# Changes to a nanobody against a bacterial MoaD/ThiS family protein

Target, a bacterial MoaD/ThiS family protein: MHIVVRLHGSFRVGRFREELRPYPEGTTAAQVVLDLDIPLNQPDIVIVNDERATLDRVLRDGDLLALFPLVAGG

Starting nanobody, numbered sequentially rather than by an antibody scheme: QVQLQESGGGLVQAGGSLRLSCAVSGITLSNYYWYWYRQAPGKQRELVAIILSDGDTLYADSAKGRFTISRDNTKNTVYLQMDNLKPEDTAVYYCNARRGLSDYWGQGTQVTVSS

Computed backbone of the complex, before any changes:
């Protein structure tokens, strides 16, 4: 299956902005975060298909996963 | 109620072009992500192209440089322009709409590319 991964802020550094990536069926948002070498405590906001989600979300083929880091001081 | 209806498929020679249409009713195009999928006989359904709600497009490697997804909000229609067609593009093509957990599919249109 393939997932659209969209990265924001510091997550883009050394990575990408937006990419269609292959993953096994049943892959969770957490597993994608780990595949990207992002510690699980760094994503502050997790969005799947324009709706707020959690890292335990099981992804479907073609889903968009958007990841936002914590922005200190706002 | 939501309806997606594909059209524009048919028989075409290798190197030719087709434009698929997905006529949409019951939802607003710009609120959804739009997909084209295809399924060849004996194979799993595969992603071809995506147009996101913000207008960004993404393509599977097999489609890059040959296919273009677009939408026309005034006609409530999503398109797939397919150029430089190859026999391996032969499949039933489906349009798909997503928002969150919502998932709508058309019935498909057959594309057959002869050598």

All structures and outcomes were computed, and none was measured in the laboratory.

## Trial 1: R98Q

Binder R98, in CDR3, formed a salt bridge with target D63, hydrogen-bonded to the D61 backbone and lay against G62, close to the like-charged R60. Predicted binding of the R98Q variant showed a large loss relative to the running best, here the starting design. No reliable pose emerged. Glutamine cannot form the salt bridge, which probably outweighed any relief of repulsion.

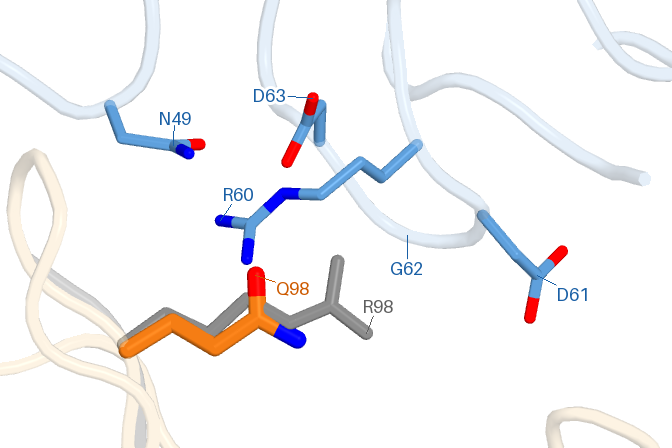
R98Q laid onto the earlier pose near target R60, D61, G62 and D63, with the old side chain gray, the new one orange and target residues blue. The close-ups each come from a single predicted structure, whose polar contacts are dashed; the text follows the consensus of the predictions, so the two can differ.

## Trial 2: L52F

Binder L52, in CDR2, rested against target L64. After L52F, predicted binding was reduced. The variant could not be placed with confidence, so the cause was uncertain, though a rigid ring may have been too bulky for this hydrophobic contact.

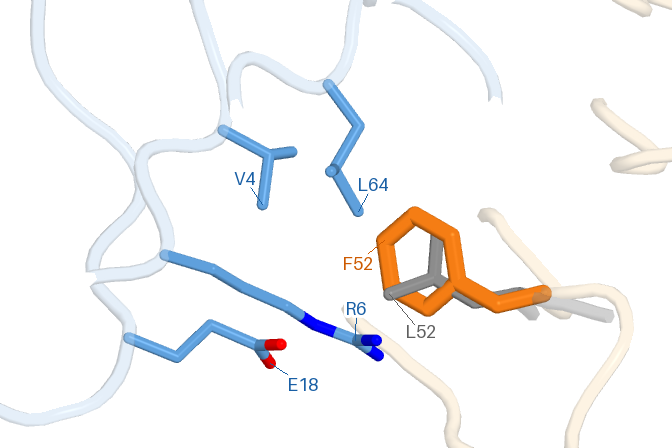
L52F with target V4, R6, E18 and L64.

## Trial 3: Y59H

Binder Y59, in CDR2, only grazed target L20. With Y59H, the binder was predicted to hold the target less firmly. Histidine grazed L20 too, but binder Y33 lost its hydrogen bond to the target D50 backbone, and binder D56 its salt bridge with target R6. The effect appeared indirect.

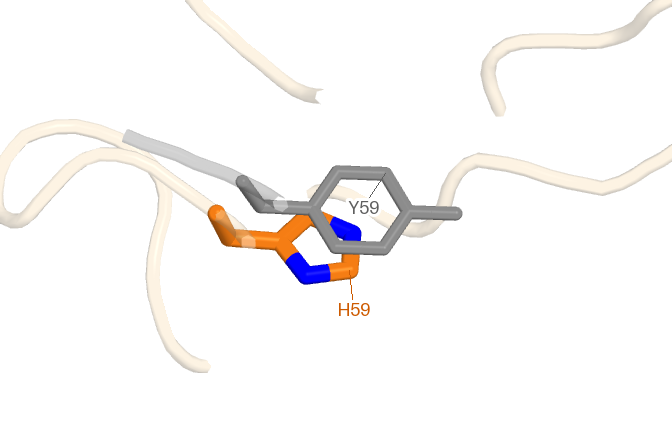
Y59H, with no target residue close enough to be drawn.

## Trial 4: S53K

Binder S53, in CDR2, hydrogen-bonded to target D50. Predicted affinity with S53K was about level with the running best. Lysine formed a salt bridge with D50, but binder Y33 lost contacts with target N49 and the D50 backbone, and binder D56 separated from target R6. These losses may have offset the new charge pair.

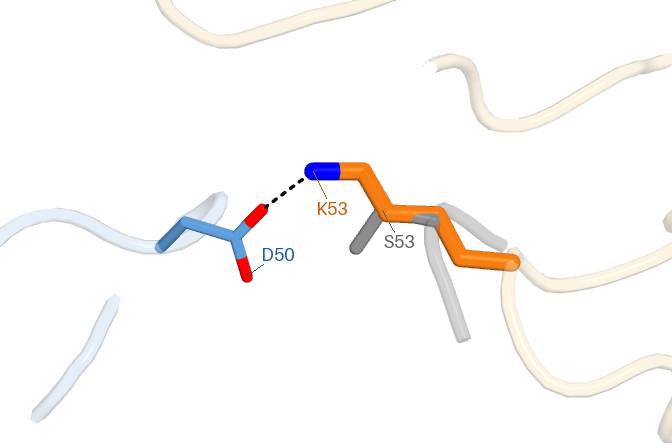
S53K with target D50.

## Trial 5: Y35R

Binder Y35, in CDR1, lay against target G62 and hydrogen-bonded to its backbone. The Y35R change greatly reduced modelled binding relative to the running best. No dependable pose was obtained. A long, charged side chain may have been hard to accommodate against this glycine, despite the target's nearby aspartates.

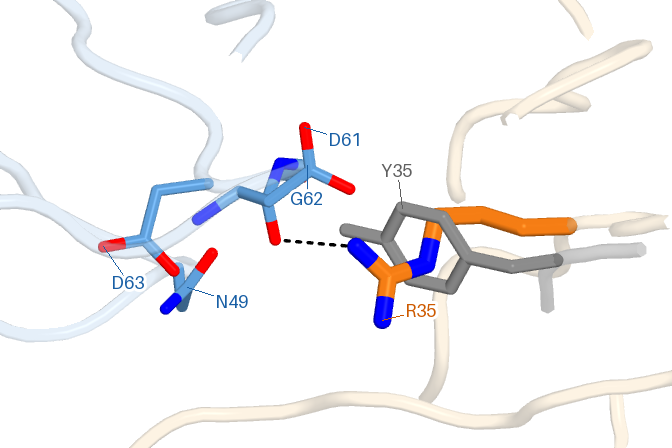
Y35R with target N49, D61, G62 and D63.

## Trial 6: L101Y

Binder L101, in CDR3, made only slight contact with target E51, R57 and R60. Overall, L101Y left predicted binding about the same. Tyrosine packed against R57 and hydrogen-bonded to it, and binder R98 gained contact with target N49. These additions evidently contributed little.

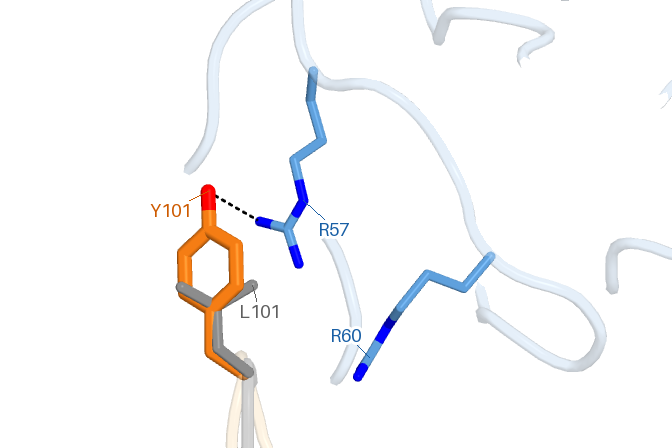
L101Y with target R57 and R60.

## Trial 7: L101G

L101G removed the same binder side chain, which skimmed target E51, R57 and R60. The predicted result was near parity with the running best. Glycine only brushed E51, and hydrogen bonds were lost from binder Y33 to the target D50 backbone and from binder G100 to target N49. The leucine thus seemed dispensable.

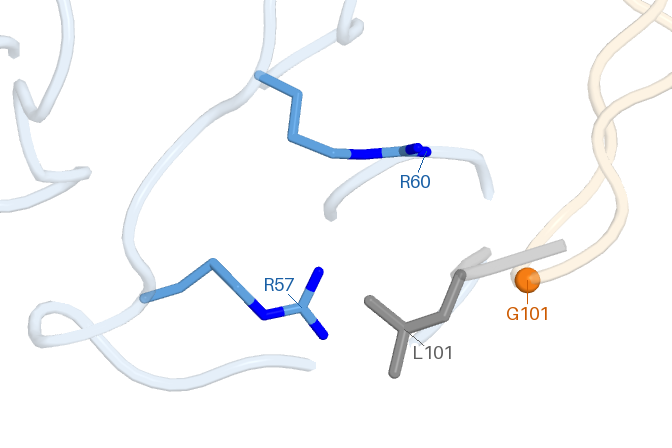
L101G with target R57 and R60.

## Trial 8: Y35L

Y35L replaced the binder tyrosine that packed and hydrogen-bonded at target G62. Predicted binding was greatly improved, and the variant became the running best. Leucine kept the packing without the hydrogen bond. Binder Y33 meanwhile left target D50 and hydrogen-bonded to N49 and the backbones of G62 and L64. The smaller, nonpolar side chain probably made room for this rearrangement, which arginine would not have done.

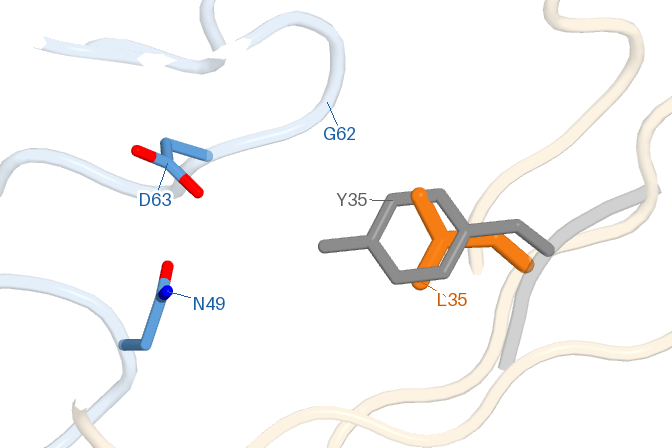
Y35L with target N49, G62 and D63.

## Trial 9: S53E

In the new running best, binder S53 was only marginally in contact with target D50. With S53E, the binder was predicted to hold the target far less firmly. Glutamate paired with target R6, but binder D56 lost its own bridge to R6, and binder D54 came near the like-charged target E18. Packing of binder L58 on target L20 and binder R99 on target E51 also disappeared. Another acid probably disrupted an already acidic loop.

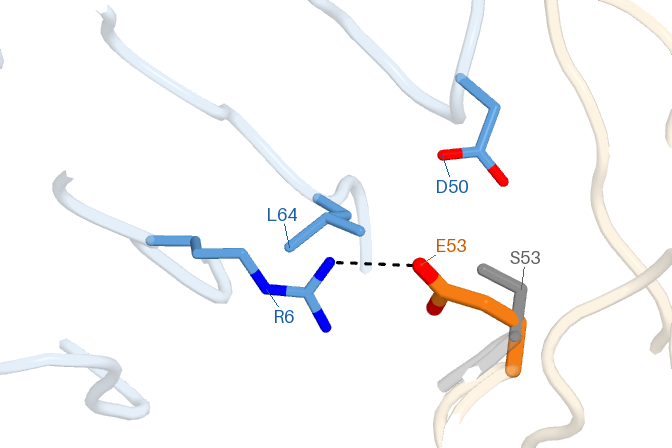
S53E with target R6, D50 and L64.

## Trial 10: L58I

Binder L58, in CDR2, packed against V4, E19 and L20 on the target's strands. Predicted affinity with L58I declined from the running best. Isoleucine kept V4 but exchanged E19 and L20 for E18. Its branched shape may have fitted less well, and it offered that glutamate no hydrogen bond.

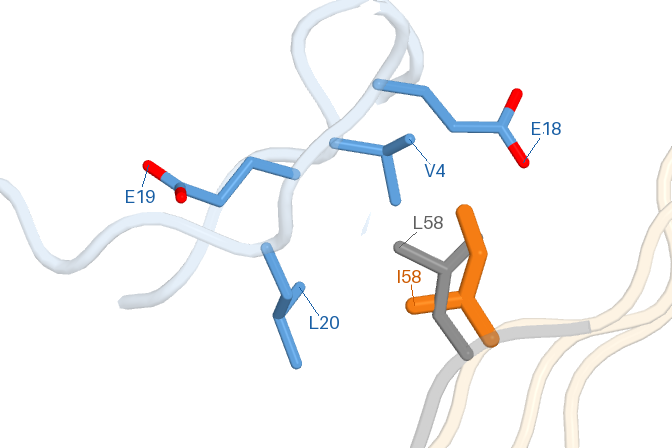
L58I with target V4, E18, E19 and L20.

## Trial 11: L58N

L58N put an amide in place of the binder leucine that touched target V4, E19 and L20. The change improved modelled binding and was carried forward alongside Y35L. Asparagine stayed against V4 and hydrogen-bonded to target E18. A polar group of similar size probably suited this partly charged surface better than leucine or isoleucine.

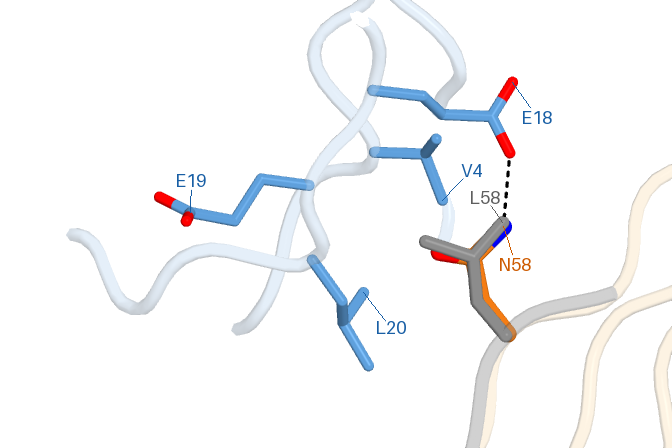
L58N with target V4, E18, E19 and L20.

## Trial 12: R98Q

R98Q was next applied to the design carrying Y35L and L58N, in which binder R98 still engaged target D61, G62 and D63 and lay near R60. The predicted outcome was much poorer binding, again without a reliable pose. The gains elsewhere apparently could not replace the arginine's salt bridge and backbone hydrogen bond.

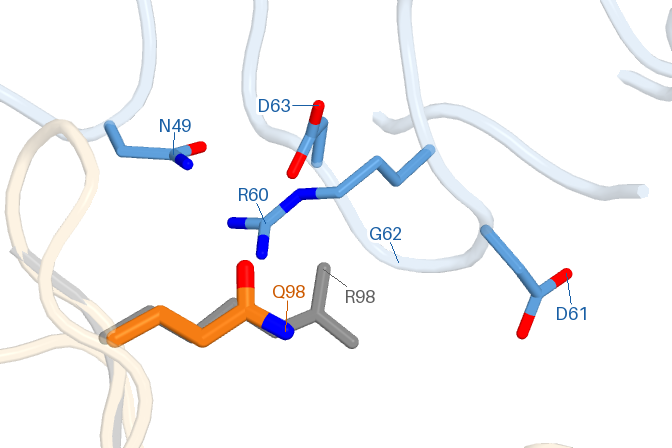
R98Q laid onto the earlier pose near target R60, D61, G62 and D63.

## Trial 13: S53G

Binder S53 was hydrogen-bonded to target D50 in the running best. The S53G variant showed a loss in predicted binding. Glycine made no consistent contact with the target. Together with the lysine and glutamate results, this suggested a need for a side chain that could donate a hydrogen bond to D50, although added loop flexibility may also have mattered.

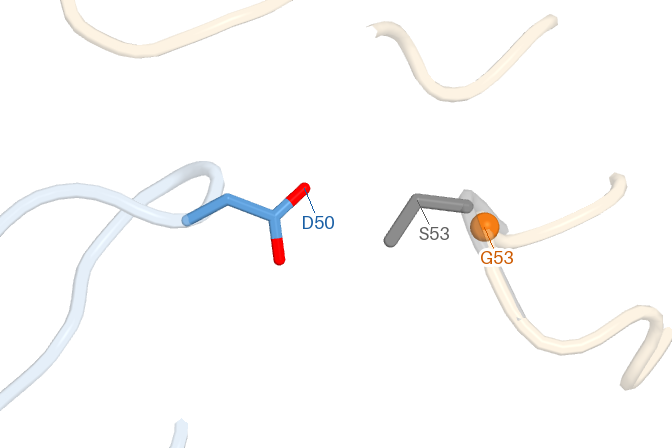
S53G with target D50.

## Trial 14: D103P

Binder D103, in CDR3, formed a salt bridge with target R60. After D103P, predicted binding was sharply reduced, and the pose was too uncertain to interpret. Proline both removes the charge and restricts the backbone, and this trial could not separate the two effects.

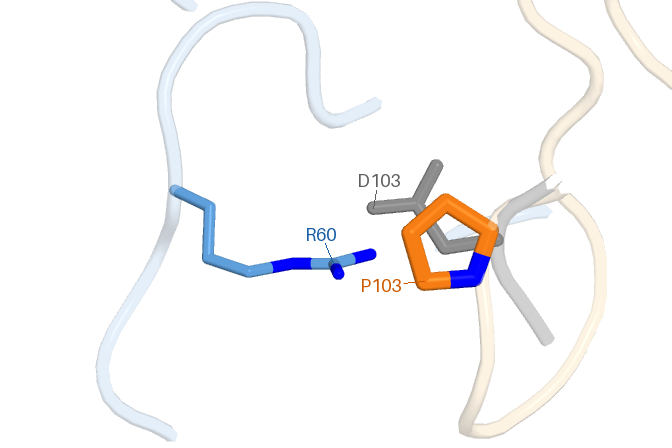
D103P laid onto the earlier pose near target R60.

## Trial 15: Y33Q

Binder Y33, in CDR1, packed against target N49 and L64 and hydrogen-bonded to N49 and the G62 and L64 backbones. With Y33Q, the binder was predicted to hold the target more firmly, and this became the running best. Glutamine kept the N49 and G62 contacts but released L64. Binder G100 gained a backbone hydrogen bond to target R60, and binder L101 settled against target R57. The slimmer amide may have let CDR3 sit closer while preserving the polar contacts.

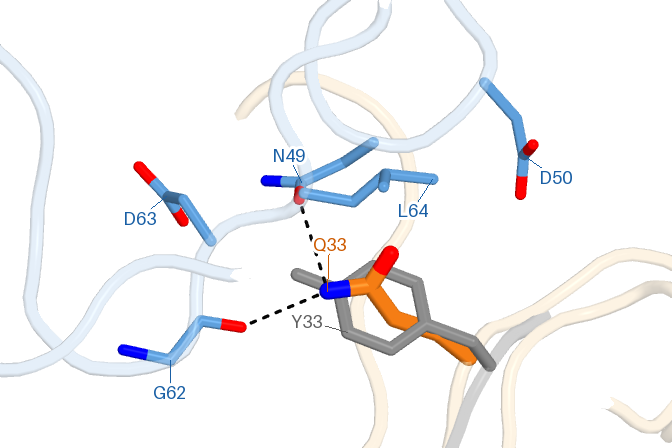
Y33Q with target N49, D50, G62, D63 and L64.

## Trial 16: Q33V

Binder Q33 lay against target N49 and hydrogen-bonded to it and to the G62 backbone. Predicted affinity with Q33V fell below the running best. Valine touched only target L64. Binder R98 gained packing on target N49 and binder G100 a backbone hydrogen bond to target R57, but these apparently did not replace the bonds that both tyrosine and glutamine had supplied.

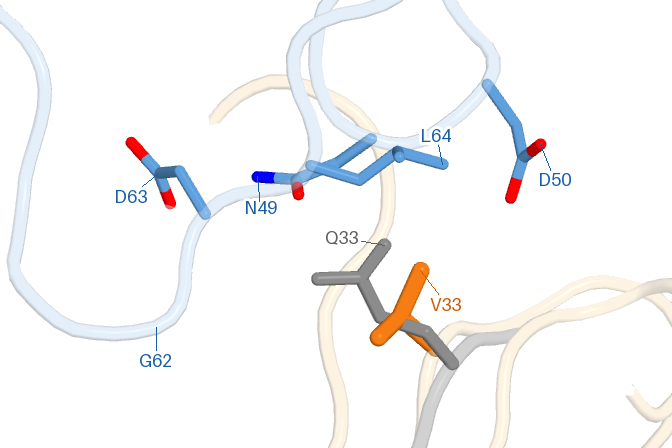
Q33V with target N49, D50, G62, D63 and L64.

## Trial 17: D56E

Binder D56, in CDR2, formed salt bridges with target R6 and R17 and lay against the like-charged E18. The D56E change did essentially nothing to modelled binding. Glutamate kept the R17 bridge and stayed near E18, but lost the R6 bridge and the E18 packing. Retaining the charge and one arginine partner may have been enough.

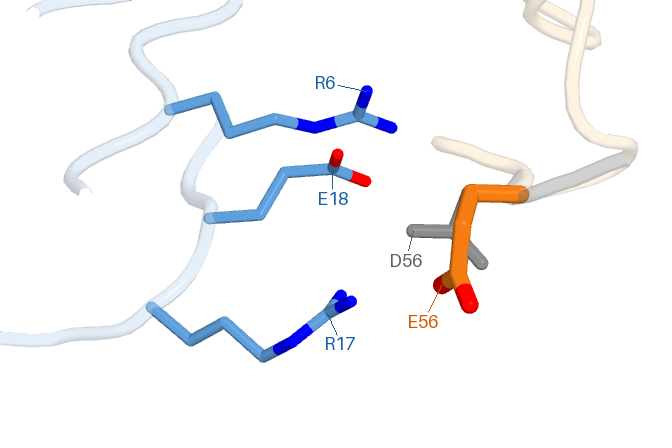
D56E with target R6, R17 and E18.

## Trial 18: I50Y

Binder I50, in CDR2, rested against target G62. For I50Y, the prediction was much poorer binding. Tyrosine instead reached target V4 and hydrogen-bonded to E18, while binder N58 lost both of those contacts and binder D56 lost its packing on E18. Binder G100 gained a backbone hydrogen bond to target R57. The ring probably displaced a well-placed neighbour while leaving G62 less covered.

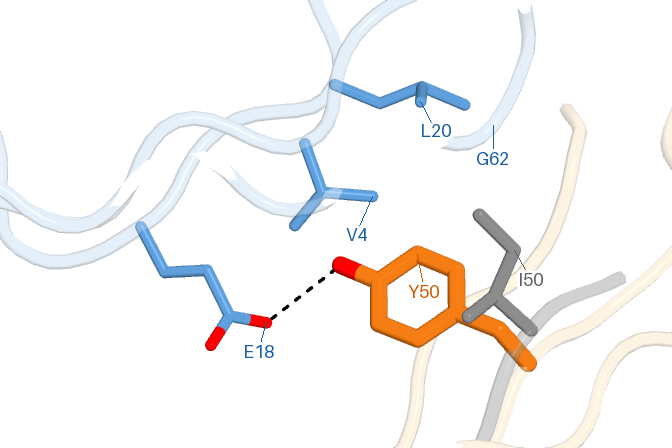
I50Y with target V4, E18, L20 and G62.

## Trial 19: L101S

Binder L101 now lay against target R57. Predicted binding of the L101S variant was on a par with the running best. Serine hydrogen-bonded to R57 and, through its backbone, to target R60. Binder G100 also bonded to R57, and binder R98 shifted its packing from target G62 to N49. As with tyrosine and glycine, the side chain here seemed to matter little.

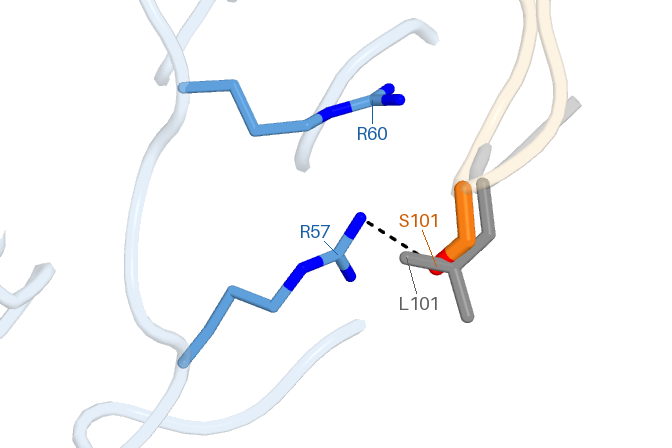
L101S with target R57 and R60.

## The final design

The best design carried Y33Q, Y35L and L58N. It was predicted to bind far better than the starting nanobody, with a confidently modelled interface.

Final sequence: QVQLQESGGGLVQAGGSLRLSCAVSGITLSNYQWLWYRQAPGKQRELVAIILSDGDTNYADSAKGRFTISRDNTKNTVYLQMDNLKPEDTAVYYCNARRGLSDYWGQGTQVTVSS

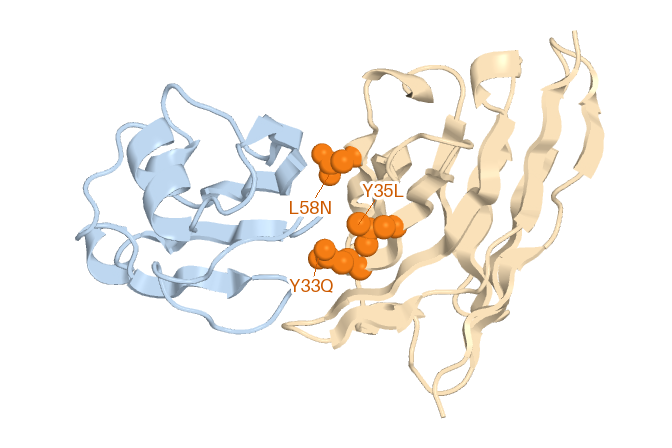
The final complex, with the target pale blue, the binder pale orange and the side chains that differ from the start as orange spheres.

## What the predictions favored against this target

At the target loop from R60 to D63, the predictions favored complementary charges: binder R98 opposite D63 and binder D103 opposite R60. Against target G62 they favored medium-sized aliphatic side chains, binder L35 and I50, with a slim hydrogen-bonding residue, binder Q33, reaching target N49 and the G62 backbone.

Along the target's strands, they favored leucine at binder 52 against L64 and asparagine at binder 58, touching V4 and hydrogen-bonding to E18. Either acid served at binder 56, near target R17. Binder 53 did best with serine or lysine facing target D50, while binder 101 tolerated large and small residues. Binder Y37, D54 and R99 engaged target D61, R6 and E51, respectively, but were never varied.

The predictions argued against aromatic rings at binder 50 or 52, arginine at 35, valine at 33, isoleucine at 58, glutamate or glycine at 53, histidine at 59, glutamine at 98 and proline at 103. A new salt bridge or hydrogen bond brought no predicted gain when it displaced those already made by neighbouring residues.